Mutating a minibinder against an HTH MarR-type domain-containing protein

The target is a bacterial HTH MarR-type domain-containing protein: MSLRPALSTALDDYVEARRSAEAATRAELRLSDTEVRALLRIRERPGIRPSELRDHLGVTSAGVTTLVDRLVERGLLRRELDTEDRRVNHIHLEVDLDALPWSQLDRFARDLDAAVDGEPVAQSTAFAEMLGRITRSVLAPR

The starting minibinder: FRISEEQPGEMAAFTPEEYDRLVFTELWDEFEQAFLTFDPEETSISEEEYSRRARNLYRLYLQLRELAAQ

Predicted structure:
């Protein structure tokens, strides 16, 4: 048995709290983790090509086709042929992820930002720098 | 042994009602990742690795069928 530093425990608690909150949101919206990752990427890259989405998600070509077909059937995505090359498909959102109910996908991030804004700026800045140093140390290659 | 398209051991599609009950579960996430990364026509891996992936996918499918039946 050993005592862990308080900061290490707090970080573990934060990670679990975030995971749990985001899982609850997916349950409310009836979306899988992969479906959410796809929707958020397409919001970031409107008109993304299937091959870029495939690479982002780490799935097969057949896998991304299956995923997109399912989201199109649900009315969340649409495919559009390129105006200058009909062999090219672009994937667009059919819903506004910034409007309810989909804006709930950003709820934890908004609540986090608000909570951080409630802290003294000097302290939150110092913590951000410390967390950055810790993160780089943990991920450092040999 | 082909899991996704042949009998016996074929994976039946989930109905929309089953999908709605399962899609947000952690078990579904595991299954979906295995399913979306599985290529039945994959030729770049060993037969043993292919079989391992196919068995894992089918195991997850059976667990979801059991959960859906509750």
């Amino acid at each position: 048995m050993s005592l862990r530093p308080a900061l290490s425990t707090a970080l573990d608690d934060y990670v679990e709290a975030r995971r749990s909150a985001e899982a609850a949101t997916r349950a409310e919206l009836r979306l899988s983790d992969t479906e959410v990752r796809a929707l958020l990427r397409i919001r970031e890259r409107p008109g993304i090509r299937p091959s870029e989405l495939r690479d982002h998600l780490g799935v097969t070509s057949a896998g991304v086709t299956t995923l997109v077909d399912r989201l199109v059937e649900r009315g969340l995505l649409r495919r559009e042929l390129d105006t200058e090359d009909r062999r090219v498909n672009h994937i667009h959102l059919e819903v506004d992820l910034d409007a309810l109910p989909w804006s709930q996908l950003d709820r934890f991030a908004r609540d986090l930002d608000a909570a951080v804004d409630g802290e003294p700026v000097a302290q939150s800045t110092a913590f951000a720098e410390m967390l950055g140093r810790i993160t780089r140390s943990v991920l450092a290659p040999r | 042994f082909r899991i996704s398209e042949e009998q016996p051991g074929e994976m039946a599609a989930f109905t929309p009602e089953e999908y709605d009950r399962l899609v947000f579960t952690e078990l579904w996430d595991e299954f979906e990742q295995a399913f979306l990364t599985f290529d039945p026509e994959e030729t770049s891996i060993s037969e043993e690795e292919y079989s391992r992936r196919a068995r894992n996918l089918y195991r997850l499918y059976l667990q979801l069928r059991e959960l859906a039946a509750q």

All structures and mutation effects here are inferred from computational predictions, not measured.

1. With Glu26Gln applied to the binder, binding to the target is presumably much reduced. Glu26, in the binder's second helix, forms a salt bridge with target Arg19, and with Gln there the binder cannot be placed reliably. Gln is about the same size but neutral, so the negative charge is probably what matters. The starting design remains the incumbent.

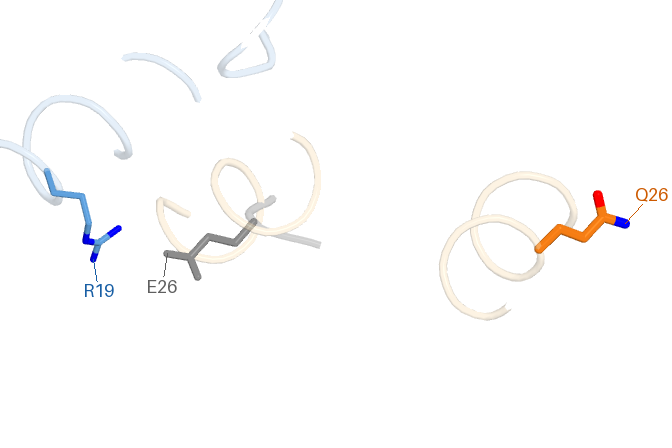
Glu26Gln beside target Arg19, with the variant laid onto the earlier pose, the old side chain in gray, the new one in orange and the target residue in blue. Throughout, dashed lines are the polar contacts of just the one model drawn; the text follows the consensus of the predictions, so the two can differ.

2. Val23Gln+Phe24Val+Thr37Val is predicted to destabilize the complex severely. In the binder's loop before helix 2, Val23 lies against target Arg30, Leu31 and Ser32, and Phe24 against target Ala27. Binder Thr37, in helix 2, rests on target Val59. The variant has no dependable binding pose, and this comparison cannot divide the blame among the three mutations. None is kept.

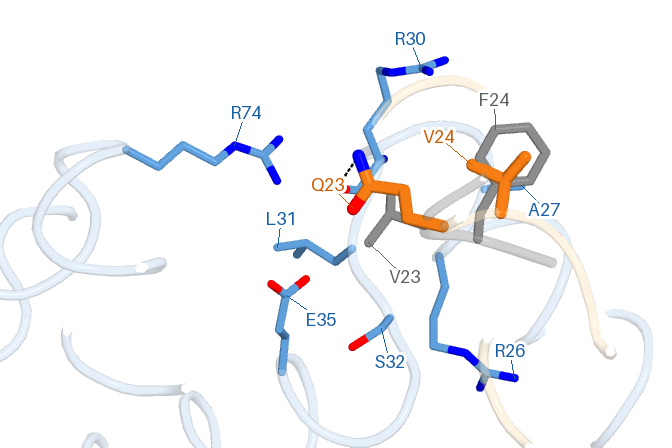
Val23Gln and Phe24Val with target Arg26, Ala27, Arg30, Leu31, Ser32, Glu35 and Arg74.

3. The Phe24Gly variant gains a great deal of predicted affinity. Where the ring leaned on target Ala27, Gly only grazes target Ala23, Arg26, Ala27 and Leu31. Meanwhile, binder Asp29 picks up a salt bridge with target Arg26 and contact with target Ser32. Removing the bulk, or freeing the loop's backbone, may let helix 2 settle better against the target. This variant becomes the incumbent.

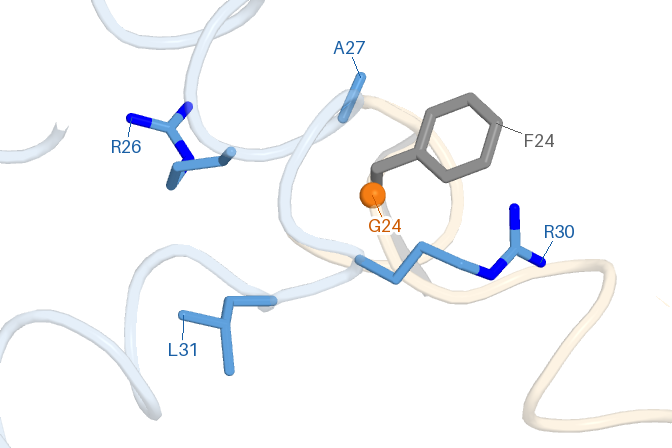
Phe24Gly with target Arg26, Ala27, Arg30 and Leu31.

4. The Gly24Tyr variant's affinity is estimated to be far lower than the incumbent's. Tyr restores the contact that Phe had with target Ala27, and binder Asp29 loses its packing against target Ser32. Both aromatic residues fare much worse than Gly, which suggests that a ring here costs more in overall fit than its own contact repays. Gly24 stays.

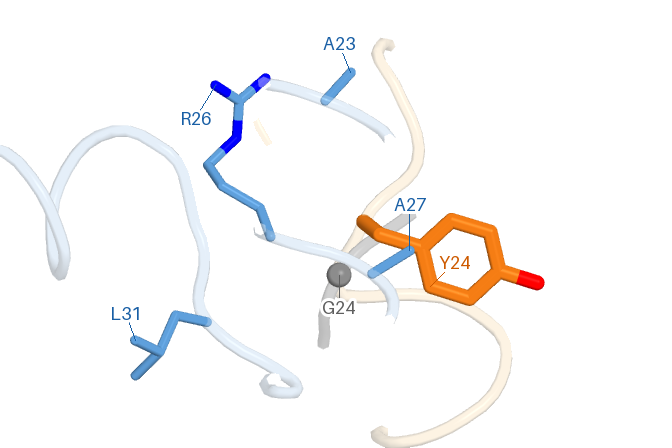
Gly24Tyr with target Ala23, Arg26, Ala27 and Leu31.

5. With Glu32Pro, the modelled association seems to deteriorate sharply. Binder Glu32 hydrogen bonds to target Ser32 and pairs with target Arg70, although it also sits near the like charge of target Glu35. With Pro, no convincing pose emerges. Proline cannot make those side-chain bonds and lacks the backbone NH that a helix uses, so it may also distort helix 2. The mutation is dropped.

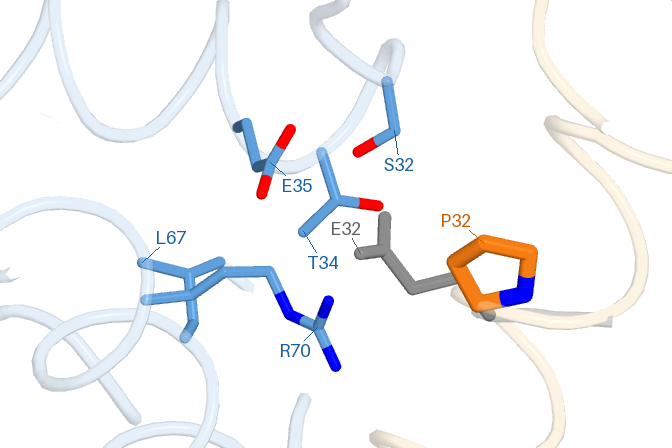
Glu32Pro with target Ser32, Thr34, Glu35, Leu67 and Arg70.

6. With Glu32Asp applied, predicted binding is reduced. Asp keeps the hydrogen bond to target Ser32, the salt bridge with target Arg70 and the proximity to target Glu35, so its own contacts do not explain the decline. Binder Val23 does lose contact with target Ser32, perhaps because the shorter acid needs a small shift to reach its partners. Glu32 is retained.

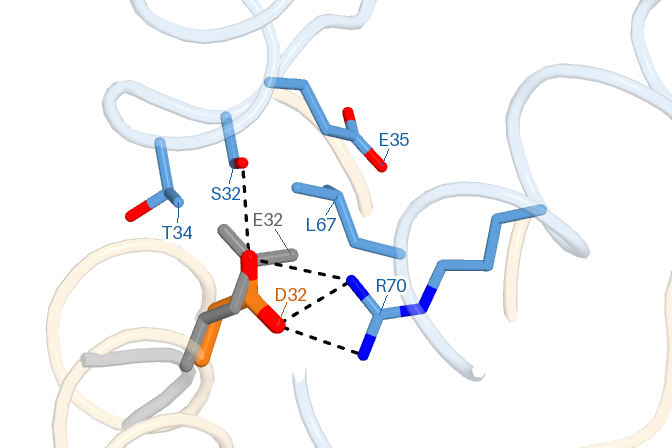
Glu32Asp with target Ser32, Thr34, Glu35, Leu67 and Arg70.

7. Trp28Leu is computed to destabilize the complex greatly. Trp28, in binder helix 2, only brushes target Ser32 and Arg70, and Leu makes no lasting contact. The losses extend to its neighbors: binder Tyr19 comes away from target Arg70, and binder Val23 and Asp29 stop packing against target Ser32. The large indole plausibly braces the residues that do the binding. Trp28 stays.

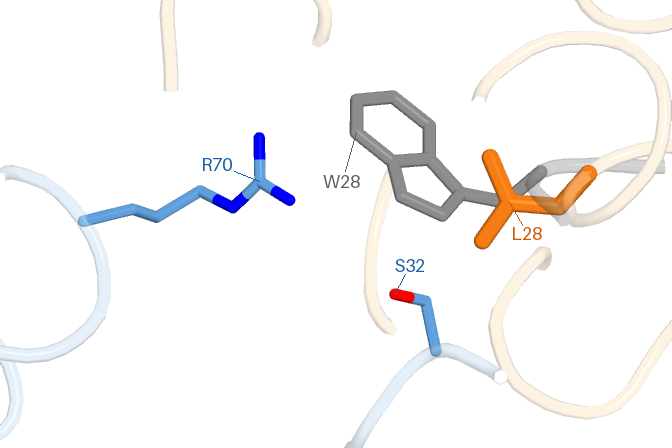
Trp28Leu with target Ser32 and Arg70.

8. The Val23Gln variant loses much of its predicted affinity. Val fits against target Arg30, Leu31 and Ser32, whereas Gln keeps only Arg30. Binder Tyr19 also loses its hydrogen bond to target Glu35 and its contact with target Arg70. This target loop appears to suit a compact, nonpolar side chain better than a long, polar one. The mutation is discarded, and its effect alone suggests that it contributed to the result of variant 2.

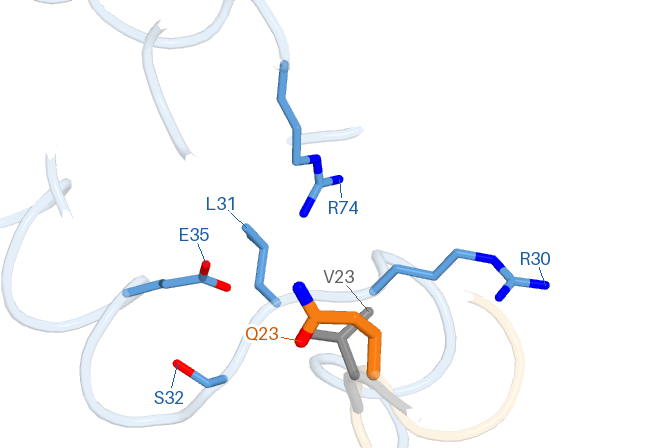
Val23Gln with target Arg30, Leu31, Ser32, Glu35 and Arg74.

9. The Thr15Tyr variant's affinity is estimated to be higher than the incumbent's. Thr15, in binder helix 1, has no consistent partner, but the longer Tyr reaches target Thr66 and Arg70. Binder Tyr19 gains packing against target Glu35, and binder Leu36 trades target Thr34 for Leu67. The added surface apparently outweighs the loss of the salt bridge between binder Glu32 and target Arg70. Tyr15 joins Gly24 in the new incumbent.

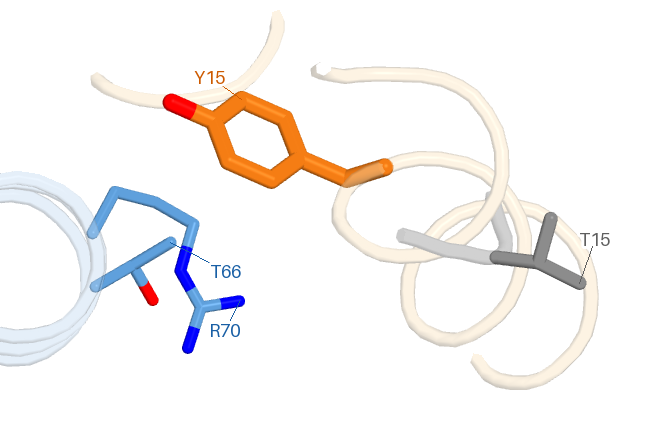
Thr15Tyr with target Thr66 and Arg70, the old binder laid onto the new pose.

10. With Tyr19Trp+Val23Trp+Gly24Glu, the predicted association seems to deteriorate badly. In the incumbent, Tyr19 hydrogen bonds to target Glu35 and Arg74 and lies against both of them and Arg70. Binder Val23 covers target Arg30 through Ser32, with binder Gly24 skimming the surface alongside. The variant cannot be positioned with any certainty. All three replacements are larger, so crowding is a reasonable guess, but no single one can be blamed. The incumbent stands.

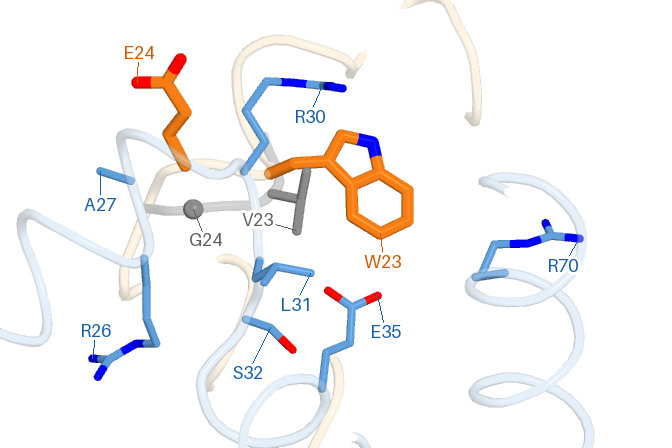
Val23Trp and Gly24Glu laid onto the earlier pose, with target residues including Arg26, Ala27, Arg30, Leu31 and Ser32.

11. With Gln7Leu+Pro16Asp+Thr37Ala applied, binding is expected to be enhanced. Binder position 7, in helix 1, has no stable target contact before or after. Further along that helix, Pro16 hardly reaches target Arg70, while Asp16 forms a salt bridge with it, and binder Tyr15 gives up its contact with that arginine. Binder Ala37 replaces Thr's packing against target Val59 with light contact across Gly58, Val59 and Thr60, and binder Gln33 gains a hydrogen bond to the backbone of target Leu57. Either the new charge pair or the extra room at position 37 could help, but neither is tested alone. All three mutations pass into the incumbent.

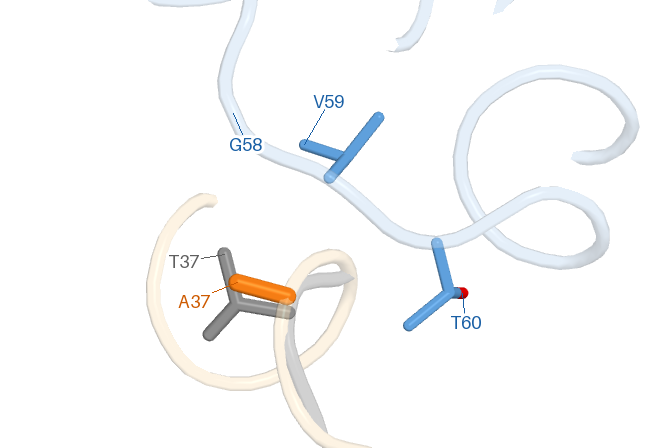
Thr37Ala with target Gly58, Val59 and Thr60.

12. Arg21Met leaves the complex's predicted stability about unchanged. At this position in binder helix 1, Arg and Met both make only glancing contact with target Arg30. Removing a positive charge near an arginine might look useful, but the two are probably too loosely engaged for it to matter. The incumbent keeps Arg21.

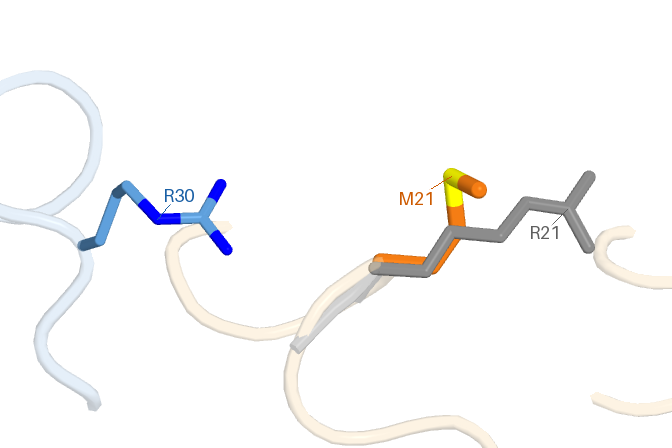
Arg21Met with target Arg30.

13. The Ala37Tyr variant loses predicted affinity. Tyr settles against target Gly58, which Ala only skims, but binder Gln33 loses its hydrogen bonds to target Thr34, Arg37 and the backbone of Leu57. The ring may hold this end of helix 2 away from the target. As at position 24, a bigger residue gains a contact while a neighbor's contacts suffer. Ala37 stays.

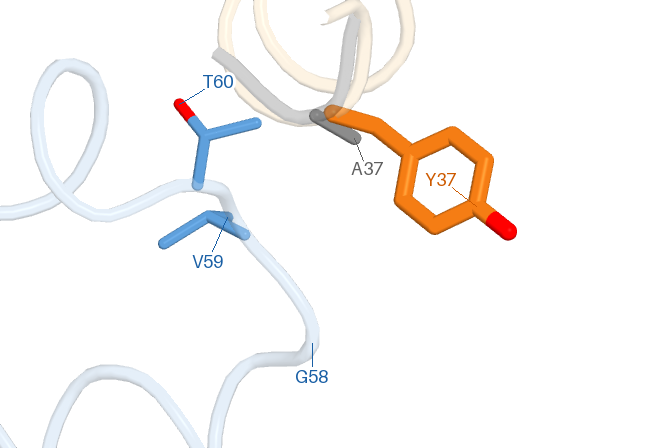
Ala37Tyr with target Gly58, Val59 and Thr60.

14. The affinity of Tyr15Thr+Leu22Phe+Arg55Glu is estimated to be far below the incumbent's. Reverting binder Tyr15 removes its contact with target Thr66, while binder positions 22 (helix 1) and 55 (helix 3) have no regular target partner in either form. Binder Asp16 loses its salt bridge with target Arg70, and binder Tyr19 loses packing with target Glu35 and its hydrogen bond to target Arg74. New salt bridges from binder Asp20 and Glu32 to target Arg30 and Arg70, respectively, do not compensate, nor does a bond from binder Gln33 to the backbone of target Gly58. Variant 9 makes the reversion a likely contributor, though the other mutations could affect the binder's fold. None is carried forward.

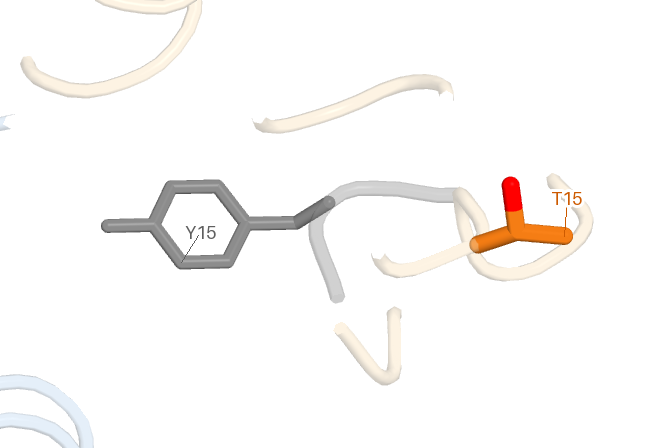
Tyr15Thr, the old binder laid onto the new pose, with no target residue near enough to draw.

15. With Asp20Pro, the modelled association seems to hold. Asp20, in binder helix 1, hydrogen bonds to target Arg30 through its backbone, and Pro preserves that bond. A contact made by the main chain probably explains why such a different side chain is tolerated. With no clear gain, Asp20 remains.

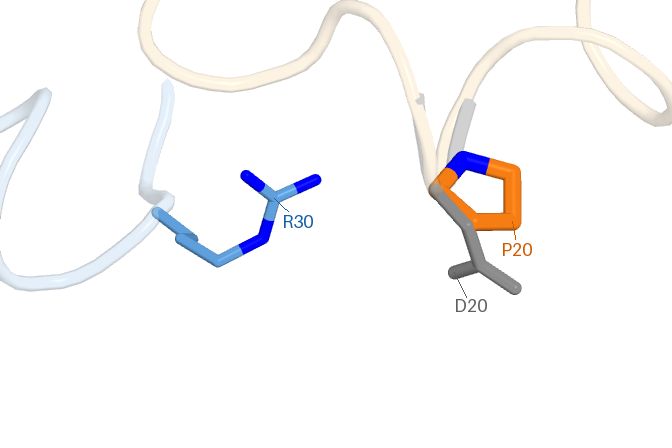
Asp20Pro with target Arg30.

16. With Tyr19Arg+Leu36Ile+Phe38Tyr applied, binding is predicted to be greatly reduced. Binder Arg19 forms a salt bridge with target Glu35 and still touches target Arg70, but it gives up Tyr's hydrogen bond to target Arg74 and brings positive charge close to both arginines. Binder Ile36 keeps Leu's contacts with target Val59 and Gly63 and its backbone bonds to Thr60, yet no longer reaches Thr66 or Leu67. Binder loop position 38 only grazes target Thr60 either way. Repulsion and poorer packing are both plausible causes, and they cannot be separated here. The incumbent is unchanged.

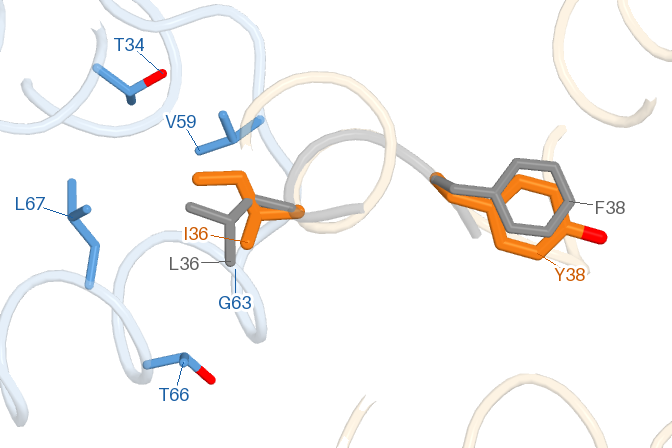
Leu36Ile and Phe38Tyr with target Thr34, Val59, Gly63, Thr66 and Leu67.

17. Leu36Glu is predicted to destabilize the complex heavily. Leu36, late in binder helix 2, nestles among target Val59, Gly63, Thr66 and Leu67 while its backbone bonds to target Thr60. The Glu variant yields no trustworthy pose. Burying a carboxylate in this largely nonpolar patch would likely strip away its water without supplying an opposite charge. Leu36 is kept.

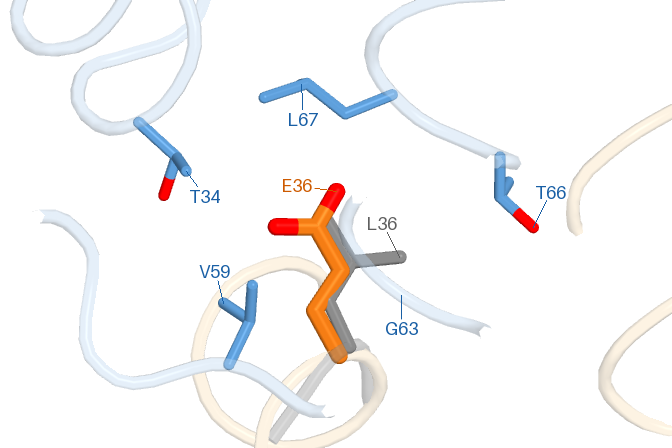
Leu36Glu laid onto the earlier pose, with target Thr34, Val59, Gly63, Thr66 and Leu67.

The best design overall is variant 11, which carries Gln7Leu+Thr15Tyr+Pro16Asp+Phe24Gly+Thr37Ala. Its interface is modelled with confidence, and it is predicted to bind far better than the start.

Its sequence: FRISEELPGEMAAFYDEEYDRLVGTELWDEFEQAFLAFDPEETSISEEEYSRRARNLYRLYLQLRELAAQ

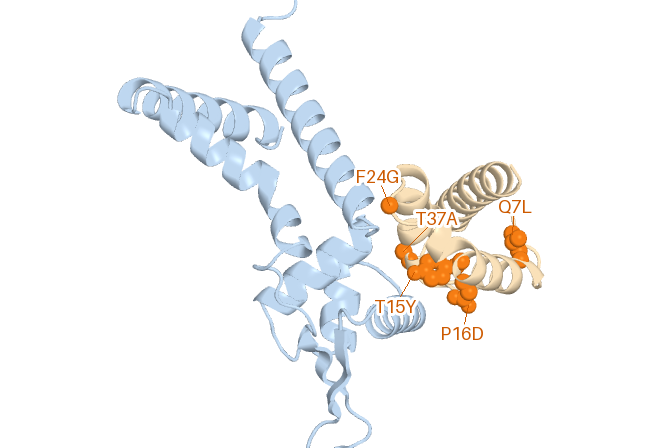
The whole final complex, with the target in pale blue, the binder in pale orange and the side chains that differ from the start as orange spheres.

The predictions favor a binder that meets this target's arginines with acids: binder Glu26 for target Arg19, binder Asp29 for target Arg26 and binder Asp16 for target Arg70. Of these, only Glu26 is tested on its own. They also favor polar groups with the reach to hydrogen bond, namely binder Tyr19 to target Glu35 and Arg74, binder Glu32 to target Ser32, and binder Gln33 to target Thr34, Arg37 and the Leu57 backbone.

For packing, the favored binder residues are a compact Val23 on the target's Arg30 to Ser32 loop, a nonpolar Leu36 in the patch between target Val59 and Leu67, and an aromatic Tyr15 on target Thr66, with binder Trp28 as a likely support. Binder positions 24 and 37 do best small, as Gly and Ala, while 20 and 21 tolerate the replacements tried. On the binder, the predictions argue against rings at 24 or 37, neutralizing 26, a long polar residue at 23, shrinking 28, proline or a shorter acid at 32, and a negative charge at 36.